Biochemist: The target is indole-3-glycerol phosphate synthase: MPRYLKGWLKDVVQLSLRRPSFRASRQRPIISLNERILEFNKRNITAIIAEYKRKSPSGLDVERDPIEYSKFMERYAVGLSILTEEKYFNGSYETLRKIASSVSIPILMKDFIVKESQIDDAYNLGADTVLLIVKILTERELESLLEYARSYGMEPLIEINDENDLDIALRIGARFIGINSRDLETLEINKENQRKLISMIPSNVVKVAESGISERNEIEELRKLGVNAFLIGSSLMRNPEKIKEFIL

The starting minibinder is: RIDFDPEELARYKQRQLRRYERFFREQYSGSRDGSSRRAREAVERYRRLEELQFDLLAEAVEEVRRKR

Predicted starting complex, target first:
Amino acid sequence: MPRYLKGWLKDVVQLSLRRPSFRASRQRPIISLNERILEFNKRNITAIIAEYKRKSPSGLDVERDPIEYSKFMERYAVGLSILTEEKYFNGSYETLRKIASSVSIPILMKDFIVKESQIDDAYNLGADTVLLIVKILTERELESLLEYARSYGMEPLIEINDENDLDIALRIGARFIGINSRDLETLEINKENQRKLISMIPSNVVKVAESGISERNEIEELRKLGVNAFLIGSSLMRNPEKIKEFIL
Amino acid sequence: RIDFDPEELARYKQRQLRRYERFFREQYSGSRDGSSRRAREAVERYRRLEELQFDLLAEAVEEVRRKR
């Protein structure tokens, strides 16, 4: 049973619980996102996870060809984050499947995962890992889904937004943590809270800063705090060429 | 500077190579003579593609740095 939720977040979790299974055969091996991030870090190249999303609850509404975007990003990005949630993000499983057949860099299926069949879907569609959001899952559910994803060879990105989320993520053995500056309920950005949480994460955990990143100097500051990678959506959907500024 | 245990990175790479090997061996398991050879060739193609991707990325970063 998911945690107490309201508004759009409650609705999207209910939709996810009813999401039909997808049957397909995976056509490429798992390409580890968290390992590729460490390779970028070793080479002193900024690891950008380029997100494809056409719509968001915070107001994004952009039309852009998913294959063209993904092939452009393949040259610069450490990986892709592909929204598959249908109602609030205008994503689709078919778009993910097409992208996975077109590029050879790691792909994160970005969705609201609440059940094992969504992880089956991610694997079968060709994603290399999934997002698990602490805020929408009980600790038992989160631990169970983490173990299930790992059975496919995935290391899920575990998303946190506050200290309670972080405590849970560490207790279940998360190795790949996304620190979201955006509160999913209020949609407000809090970068001071994000920086505080980053400082509390052990050095052996791969850290991804999420939300609200639009300038190179923000990336430079977060790298100094030990952040390994940067998940960027809106800025890049509006202007894909900005990735060239971010990777320096 | 990000500080990582080099031994842990090496273990990650070994796990990735094993996943590549397993996937391609399974993909070719119906082949009578060539499944191990085809799997090794496929793994090698993925390794070479990754090397090329990093070479191209390094060139792109240098191009961007020169414009600054």
């Amino acid at each position: 049973m998911p945690r107490y939720l309201k508004g759009w977040l409650k609705d999207v979790v209910q939709l996810s619980l009813r999401r039909p299974s997808f049957r397909a055969s995976r056509q490429r091996p798992i390409i580890s996102l968290n390992e590729r991030i460490l390779e970028f870090n070793k080479r002193n190249i900024t690891a950008i996870i380029a997100e494809y999303k056409r719509k968001s609850p915070s107001g994004l509404d952009v039309e852009r060809d998913p294959i063209e975007y993904s092939k452009f990003m393949e040259r610069y990005a450490v990986g892709l984050s592909i929204l598959t949630e249908e109602k609030y993000f205008n994503g689709s499983y078919e778009t993910l499947r097409k992208i996975a057949s077109s590029v050879s860099i790691p792909i994160l299926m970005k969705d609201f995962i609440v059940k094992e069949s969504q992880i089956d879907d991610a694997y079968n569609l060709g994603a290399d890992t999934v997002l698990l959001i602490v805020k929408i899952l009980t600790e038992r559910e989160l631990e169970s889904l983490l173990e299930y994803a790992r059975s496919y060879g995935m290391e899920p990105l575990i998303e946190i937004n506050d200290e309670n989320d972080l405590d849970i993520a560490l207790r279940i053995g998360a190795r790949f943590i996304g620190i979201n500056s955006r509160d999913l309920e209020t949609l407000e950005i809090n970068k001071e809270n994000q920086r505080k949480l980053i400082s509390m994460i052990p050095s052996n955990v791969v850290k991804v800063a999420e939300s609200g990143i639009s300038e190179r100097n923000e990336i430079e500051e977060l790298r100094k705090l030990g952040v390994n990678a940067f998940l960027i959506g809106s800025s890049l959907m509006r202007n894909p060429e900005k990735i060239k500024e971010f990777i320096l | 500077r990000i500080d990582f245990d080099p031994e842990e990175l090496a273990r990650y790479k070994q796990r990735q190579l094993r996943r590549y090997e397993r996937f391609f061996r399974e993909q070719y398991s119906g082949s009578r003579d060539g499944s191990s050879r085809r799997a090794r060739e496929a793994v090698e193609r993925y390794r070479r593609l990754e090397e090329l991707q990093f070479d191209l990325l390094a060139e792109a970063v240098e191009e961007v740095r020169r414009k600054r």

Structural biologist: Every structure and outcome here comes from computational prediction, with no binding measurements behind it.

Biochemist: Say we engineer F4→L, K13→S and L57→F into the binder. Is the prediction a gain, a loss or no real change in binding?

Structural biologist: A loss. Binder position 4 lets go of target L38, and serine at 13 gives up the lysine's salt bridge to target E39 and its contacts with E35. F57 keeps the leucine's partners, target F40, I45 and Y76, and adds R75. The lost contacts may explain the drop, but no substitution is isolated. The starting sequence remains the working design.

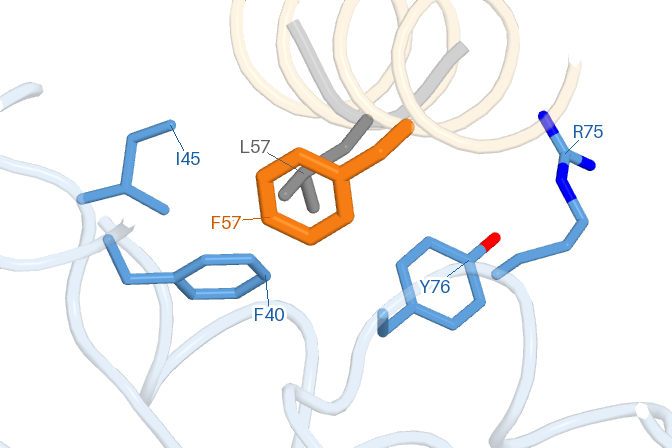
L57→F beside target F40, I45, R75 and Y76, with the old side chain gray, the new one orange and target residues blue. In every panel, a dashed line is a polar contact in that particular model; the text counts only contacts that most of the models share.

Biochemist: Is the L57→V variant predicted to be a stronger binder than the working design?

Structural biologist: No, about equivalent, so leucine stays. The shorter valine, in the binder's second helix, still meets target F40 but no longer reaches I45 or Y76. New contacts elsewhere, including a salt bridge from binder R15 to target E35, may compensate.

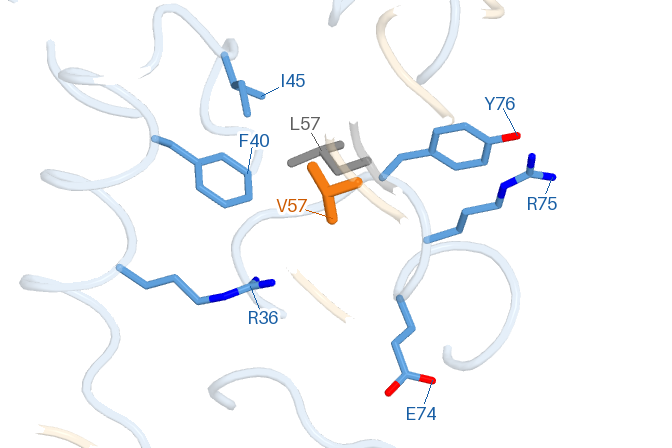
L57→V with target F40, I45 and Y76.

Biochemist: Do Y20→I, Y46→V and R65→W together give a predicted gain in affinity?

Structural biologist: No, a large reduction, with no reliable placement of the binder. Its two tyrosines, one from each helix, had rested against target P29, and R65 against target L248. Aromatic rings suit proline's ring, so losing both could be costly, though the bulky tryptophan might also contribute.

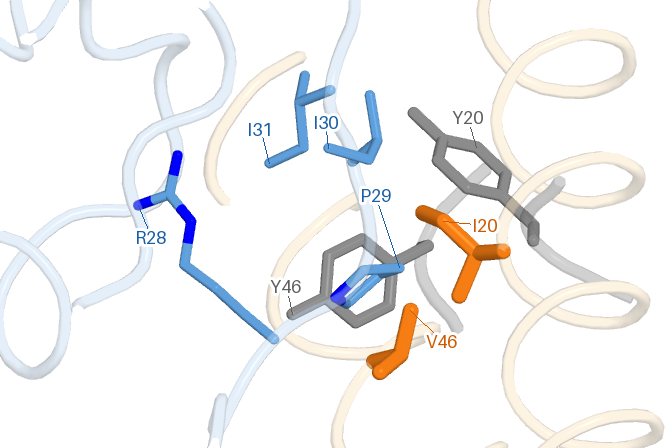
Y20→I and Y46→V around target R28, P29, I30 and I31.

Biochemist: Does the F23→Q variant bind more tightly than the working design in the prediction?

Structural biologist: No, far less tightly, and its position on the target becomes uncertain. F23, in the binder's first helix, lies along the target loop from R26 to P29. A flexible, polar glutamine probably cannot replace that broad nonpolar face, so phenylalanine stays.

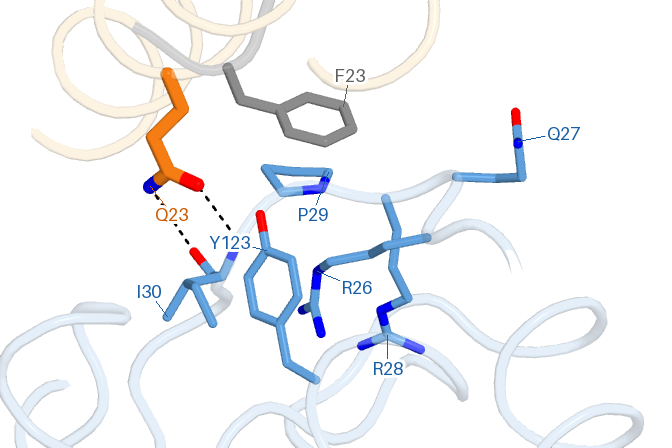
F23→Q beside target R26, Q27, R28 and P29.

Biochemist: E63→R would impair predicted recognition of the target. True?

Structural biologist: True, severely, leaving no dependable binding arrangement. Binder E63, in the second helix, only grazes target R75. Reversing its charge would put two positive groups close together, so repulsion is a plausible cause. We keep glutamate.

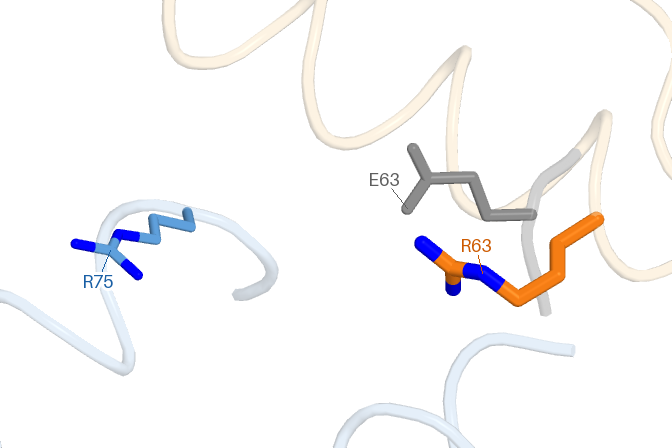
E63→R near target R75.

Biochemist: Say we introduce L49→R. Is the computed result a gain, a loss or no real change?

Structural biologist: A gain. Leucine in the binder's second helix simply leans on target S104, whereas arginine both leans on it and forms a hydrogen bond, which may suit that polar spot better. The first helix also picks up contacts with target E35, E39 and K42. R49 joins the working design.

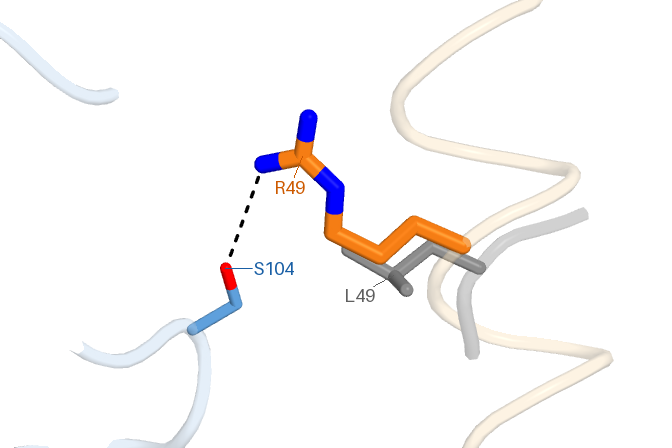
L49→R beside target S104.

Biochemist: Is a variant with F24→I, R49→F and F54→Y predicted to be stronger than the working design?

Structural biologist: No, much weaker, and it has no well-defined fit. It removes a ring from target P29, gives up the hydrogen bond to target S104, and adds a hydroxyl where binder F54 nestles among target E39, F40 and R43. Any of these could matter.

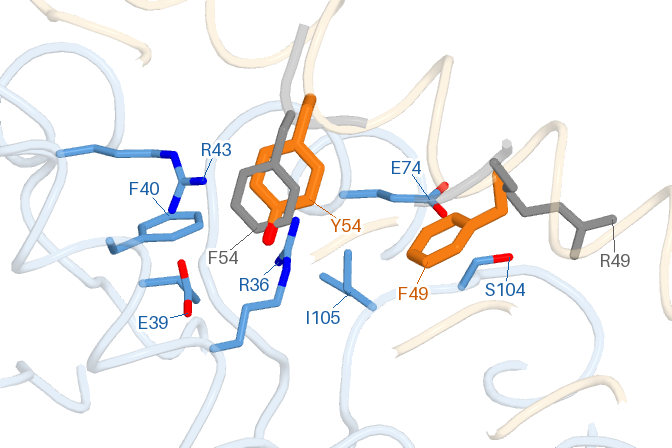
F54→Y and R49→F with target E39, F40, R43 and S104.

Biochemist: Are R1→H, L57→F and A60→P together expected to raise affinity?

Structural biologist: No, they reduce it sharply, and the binder cannot be placed with confidence. Its R1 hardly meets target R223, but L57 and A60 sit against the target surface around Y76. Proline lacks the backbone hydrogen a helix needs, making position 60 a suspect, though its effect is not separated from the others.

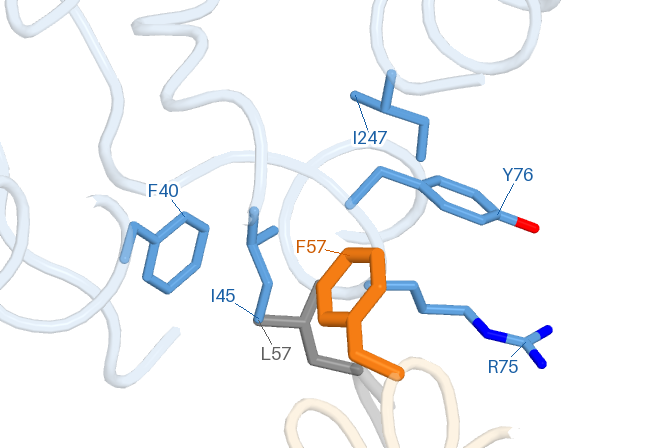
L57→F among target F40, I45, R75 and Y76.

Biochemist: With I2→N, L9→K and F23→N, is modelled binding tighter than the working design's?

Structural biologist: No, far looser, with no trustworthy complex. Three nonpolar binder residues turn polar: I2 beside target N41, L9 beside target K42, and F23 on the target's R26 to P29 loop. Lysine might repel K42, and losing F23 echoes the glutamine result, but the shares are unknown.

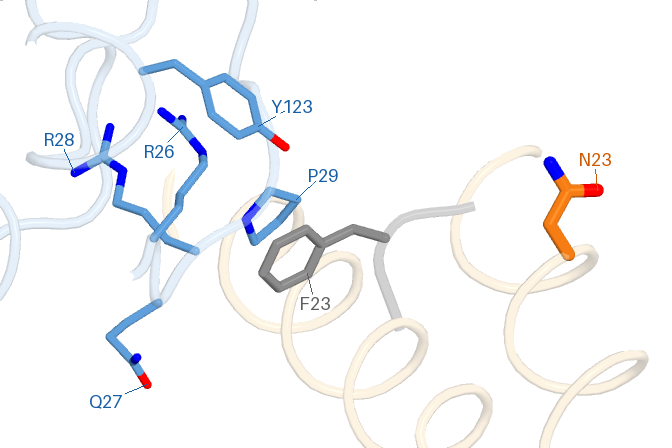
F23→N, with the variant laid onto the earlier design's pose, beside target R26, Q27, R28 and P29.

Biochemist: D3→N would impair predicted recognition. True?

Structural biologist: Not true; it stays about steady. Neither residue, in the binder's opening loop, makes lasting contact with the target, so removing the charge probably matters little. The working design is unchanged.

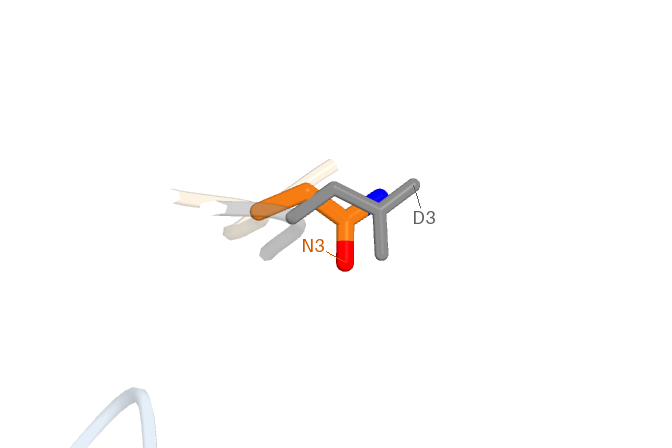
D3→N, with no target residue close enough to be drawn.

Biochemist: Say we engineer in F54→W. Predicted gain, loss or no real change?

Structural biologist: A gain. Tryptophan, in the binder's second helix, keeps the phenylalanine's contacts with target E39, F40 and R43 and extends to R36. Its larger ring system probably covers more of this target helix, where arginines make good partners for aromatic faces. Binder E8 also gains a salt bridge to target K42, although L57 slips off target Y76. W54 is carried forward.

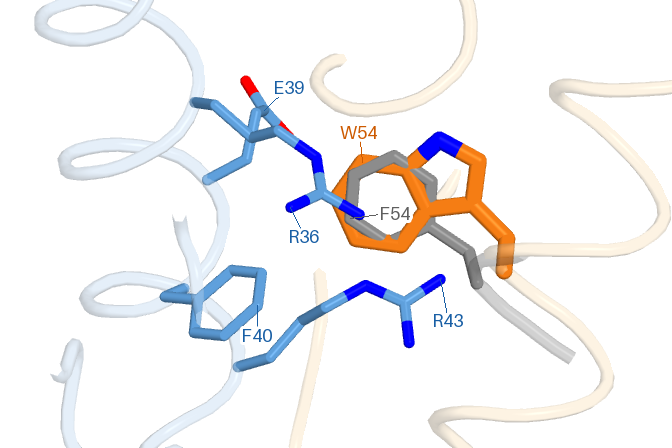
F54→W against target R36, E39, F40 and R43.

Biochemist: Is the variant combining F23→M, L57→F and E63→Q a stronger predicted binder than the working design?

Structural biologist: No, far weaker, without a credible docked position. Methionine removes the ring from the target's P29 loop, phenylalanine adds bulk beside target F40 and I45, and glutamine cannot keep the salt bridge that binder E63 now makes with target R75. We cannot single one out.

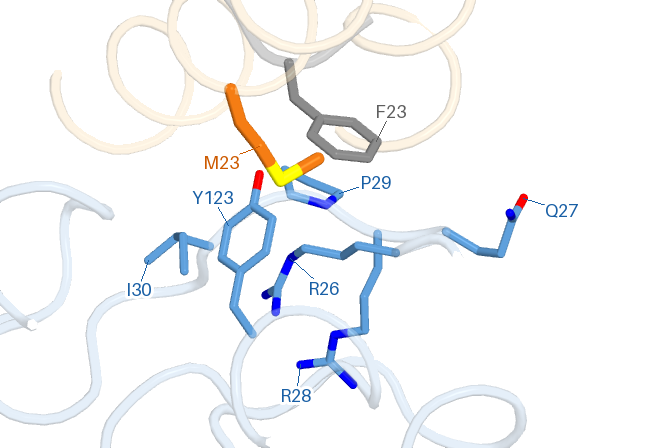
F23→M beside target R26, Q27, R28 and P29.

Biochemist: Is E63→D predicted to be a gain-of-affinity substitution?

Structural biologist: No, affinity is essentially unchanged, and glutamate stays. The shorter aspartate still forms the salt bridge with target R75. Alongside the arginine result, this suggests that charge matters more than length here.

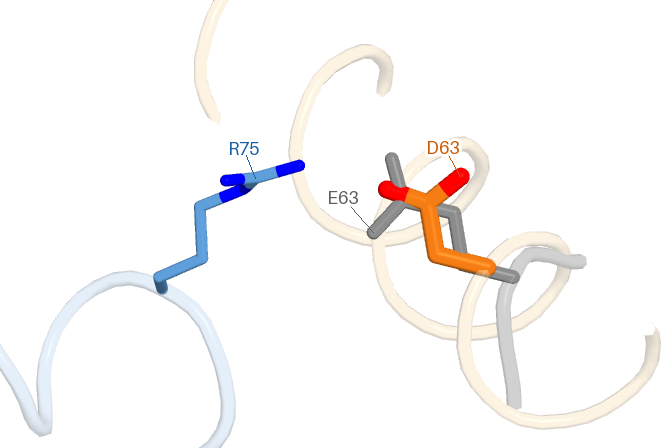
E63→D beside target R75.

Biochemist: Does the E59→R variant bind more tightly than the working design, as computed?

Structural biologist: No, about as tightly, so it is not adopted. Binder E59 only brushes target R75, and arginine makes no persistent contact. Unlike at 63, one helical turn away, charge reversal seems tolerated, perhaps because the side chain can point into solvent.

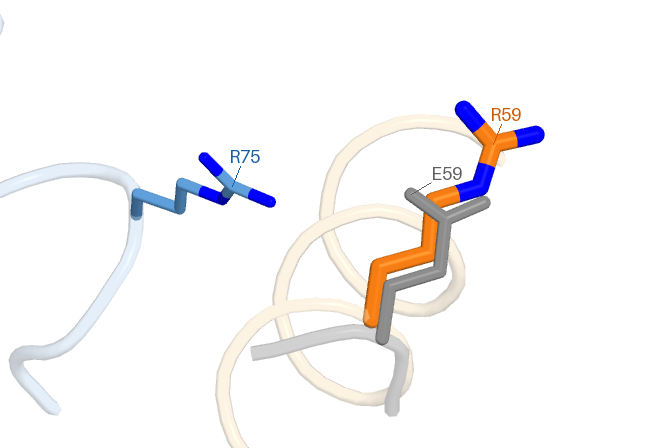
E59→R near target R75.

Biochemist: A60→K would impair predicted recognition. True?

Structural biologist: True, and greatly. The small alanine tucks against target R75 and Y76, while lysine keeps only Y76. Binder E63 loses its salt bridge to R75, and W54 its contact with target R36. A long, positive side chain probably crowds this spot and repels R75. Alanine stays.

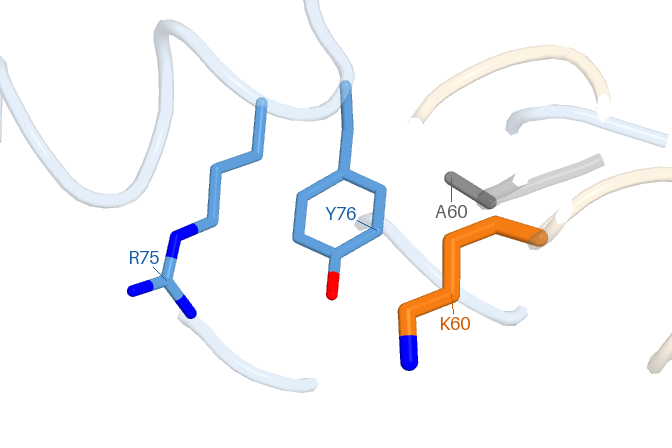
A60→K beside target R75 and Y76.

Biochemist: Say we combine E8→Q, Y20→W and R49→F. Is the prediction a gain, a loss or no real change?

Structural biologist: A loss. Binder Q8 trades the salt bridge with target K42 for contact with L38 and a hydrogen bond to the N204 backbone. W20 stays on target P29 and adds a hydrogen bond to the I30 backbone, while F49 touches target S104 without one. Binder R15 also loses its salt bridge to target E35. The missing charge pairs may outweigh the additions, and we keep none of the three.

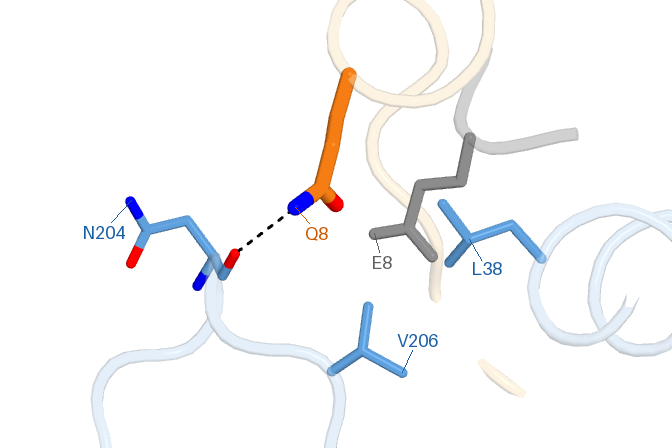
E8→Q, with the old binder laid onto the new pose, near target L38, N204 and V206.

Biochemist: Is the variant with D3→N, L9→T and Y20→F predicted to be stronger than the working design?

Structural biologist: Yes, stronger, and all three are kept. Binder L9 had rested on target R43, whereas threonine meets target E39 and hydrogen-bonds to it. F20 preserves the ring against target P29, and N3 remains peripheral. Binder L57 also regains target Y76. The new hydrogen bond is a plausible contributor, but its effect is not isolated.

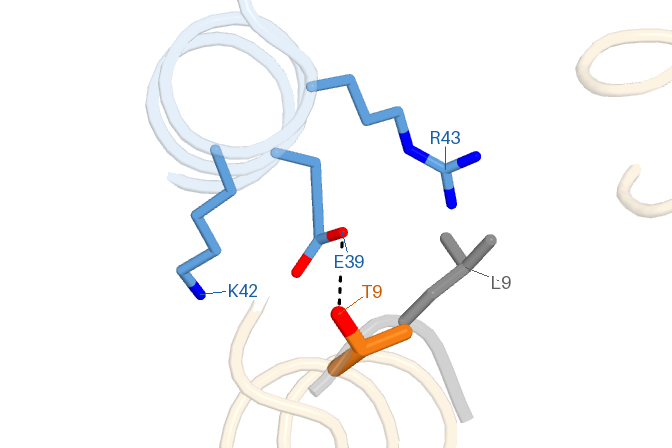
L9→T with target E39, K42 and R43.

Biochemist: Which design comes out best overall?

Structural biologist: That one, carrying D3→N, L9→T, Y20→F, L49→R and F54→W. It is predicted to bind far better than the start, with a confidently modelled interface. Its sequence is: RINFDPEETARYKQRQLRRFERFFREQYSGSRDGSSRRAREAVERYRRREELQWDLLAEAVEEVRRKR

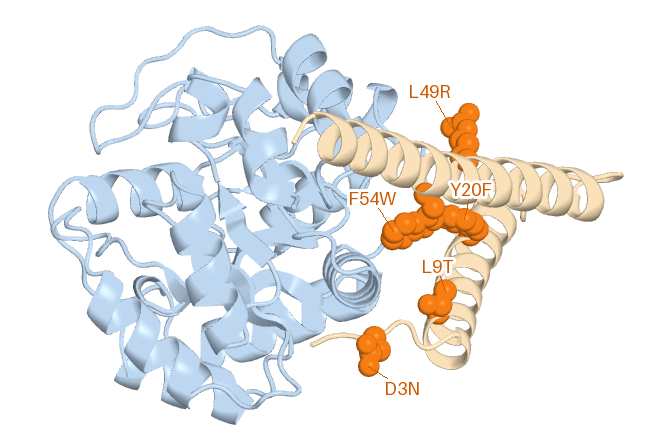
The whole final complex, with the target pale blue, the binder pale orange and side chains that differ from the start as orange spheres.

Biochemist: What does this target want from a binder?

Structural biologist: The predictions favor aromatic rings around target P29, from binder positions 20, 23, 24 and 46, with the clearest evidence for F23. They favor tryptophan at 54 against target R36, E39, F40 and R43, a medium aliphatic residue at 57, a small one at 60, and an acid at 63 facing target R75. Arginine improves on leucine at 49, although its contact with target S104 does not persist in the final complex.

Supporting contacts come from binder E8 with target K42, T9 with target E39, R15 and R19 with target E35, and V61 and V64 with target L248. The predictions argue against losing the ring at 23 or placing positive charge at 60 or 63. Phenylalanine at 57 and proline at 60 also deserve caution, though each appears only alongside other substitutions.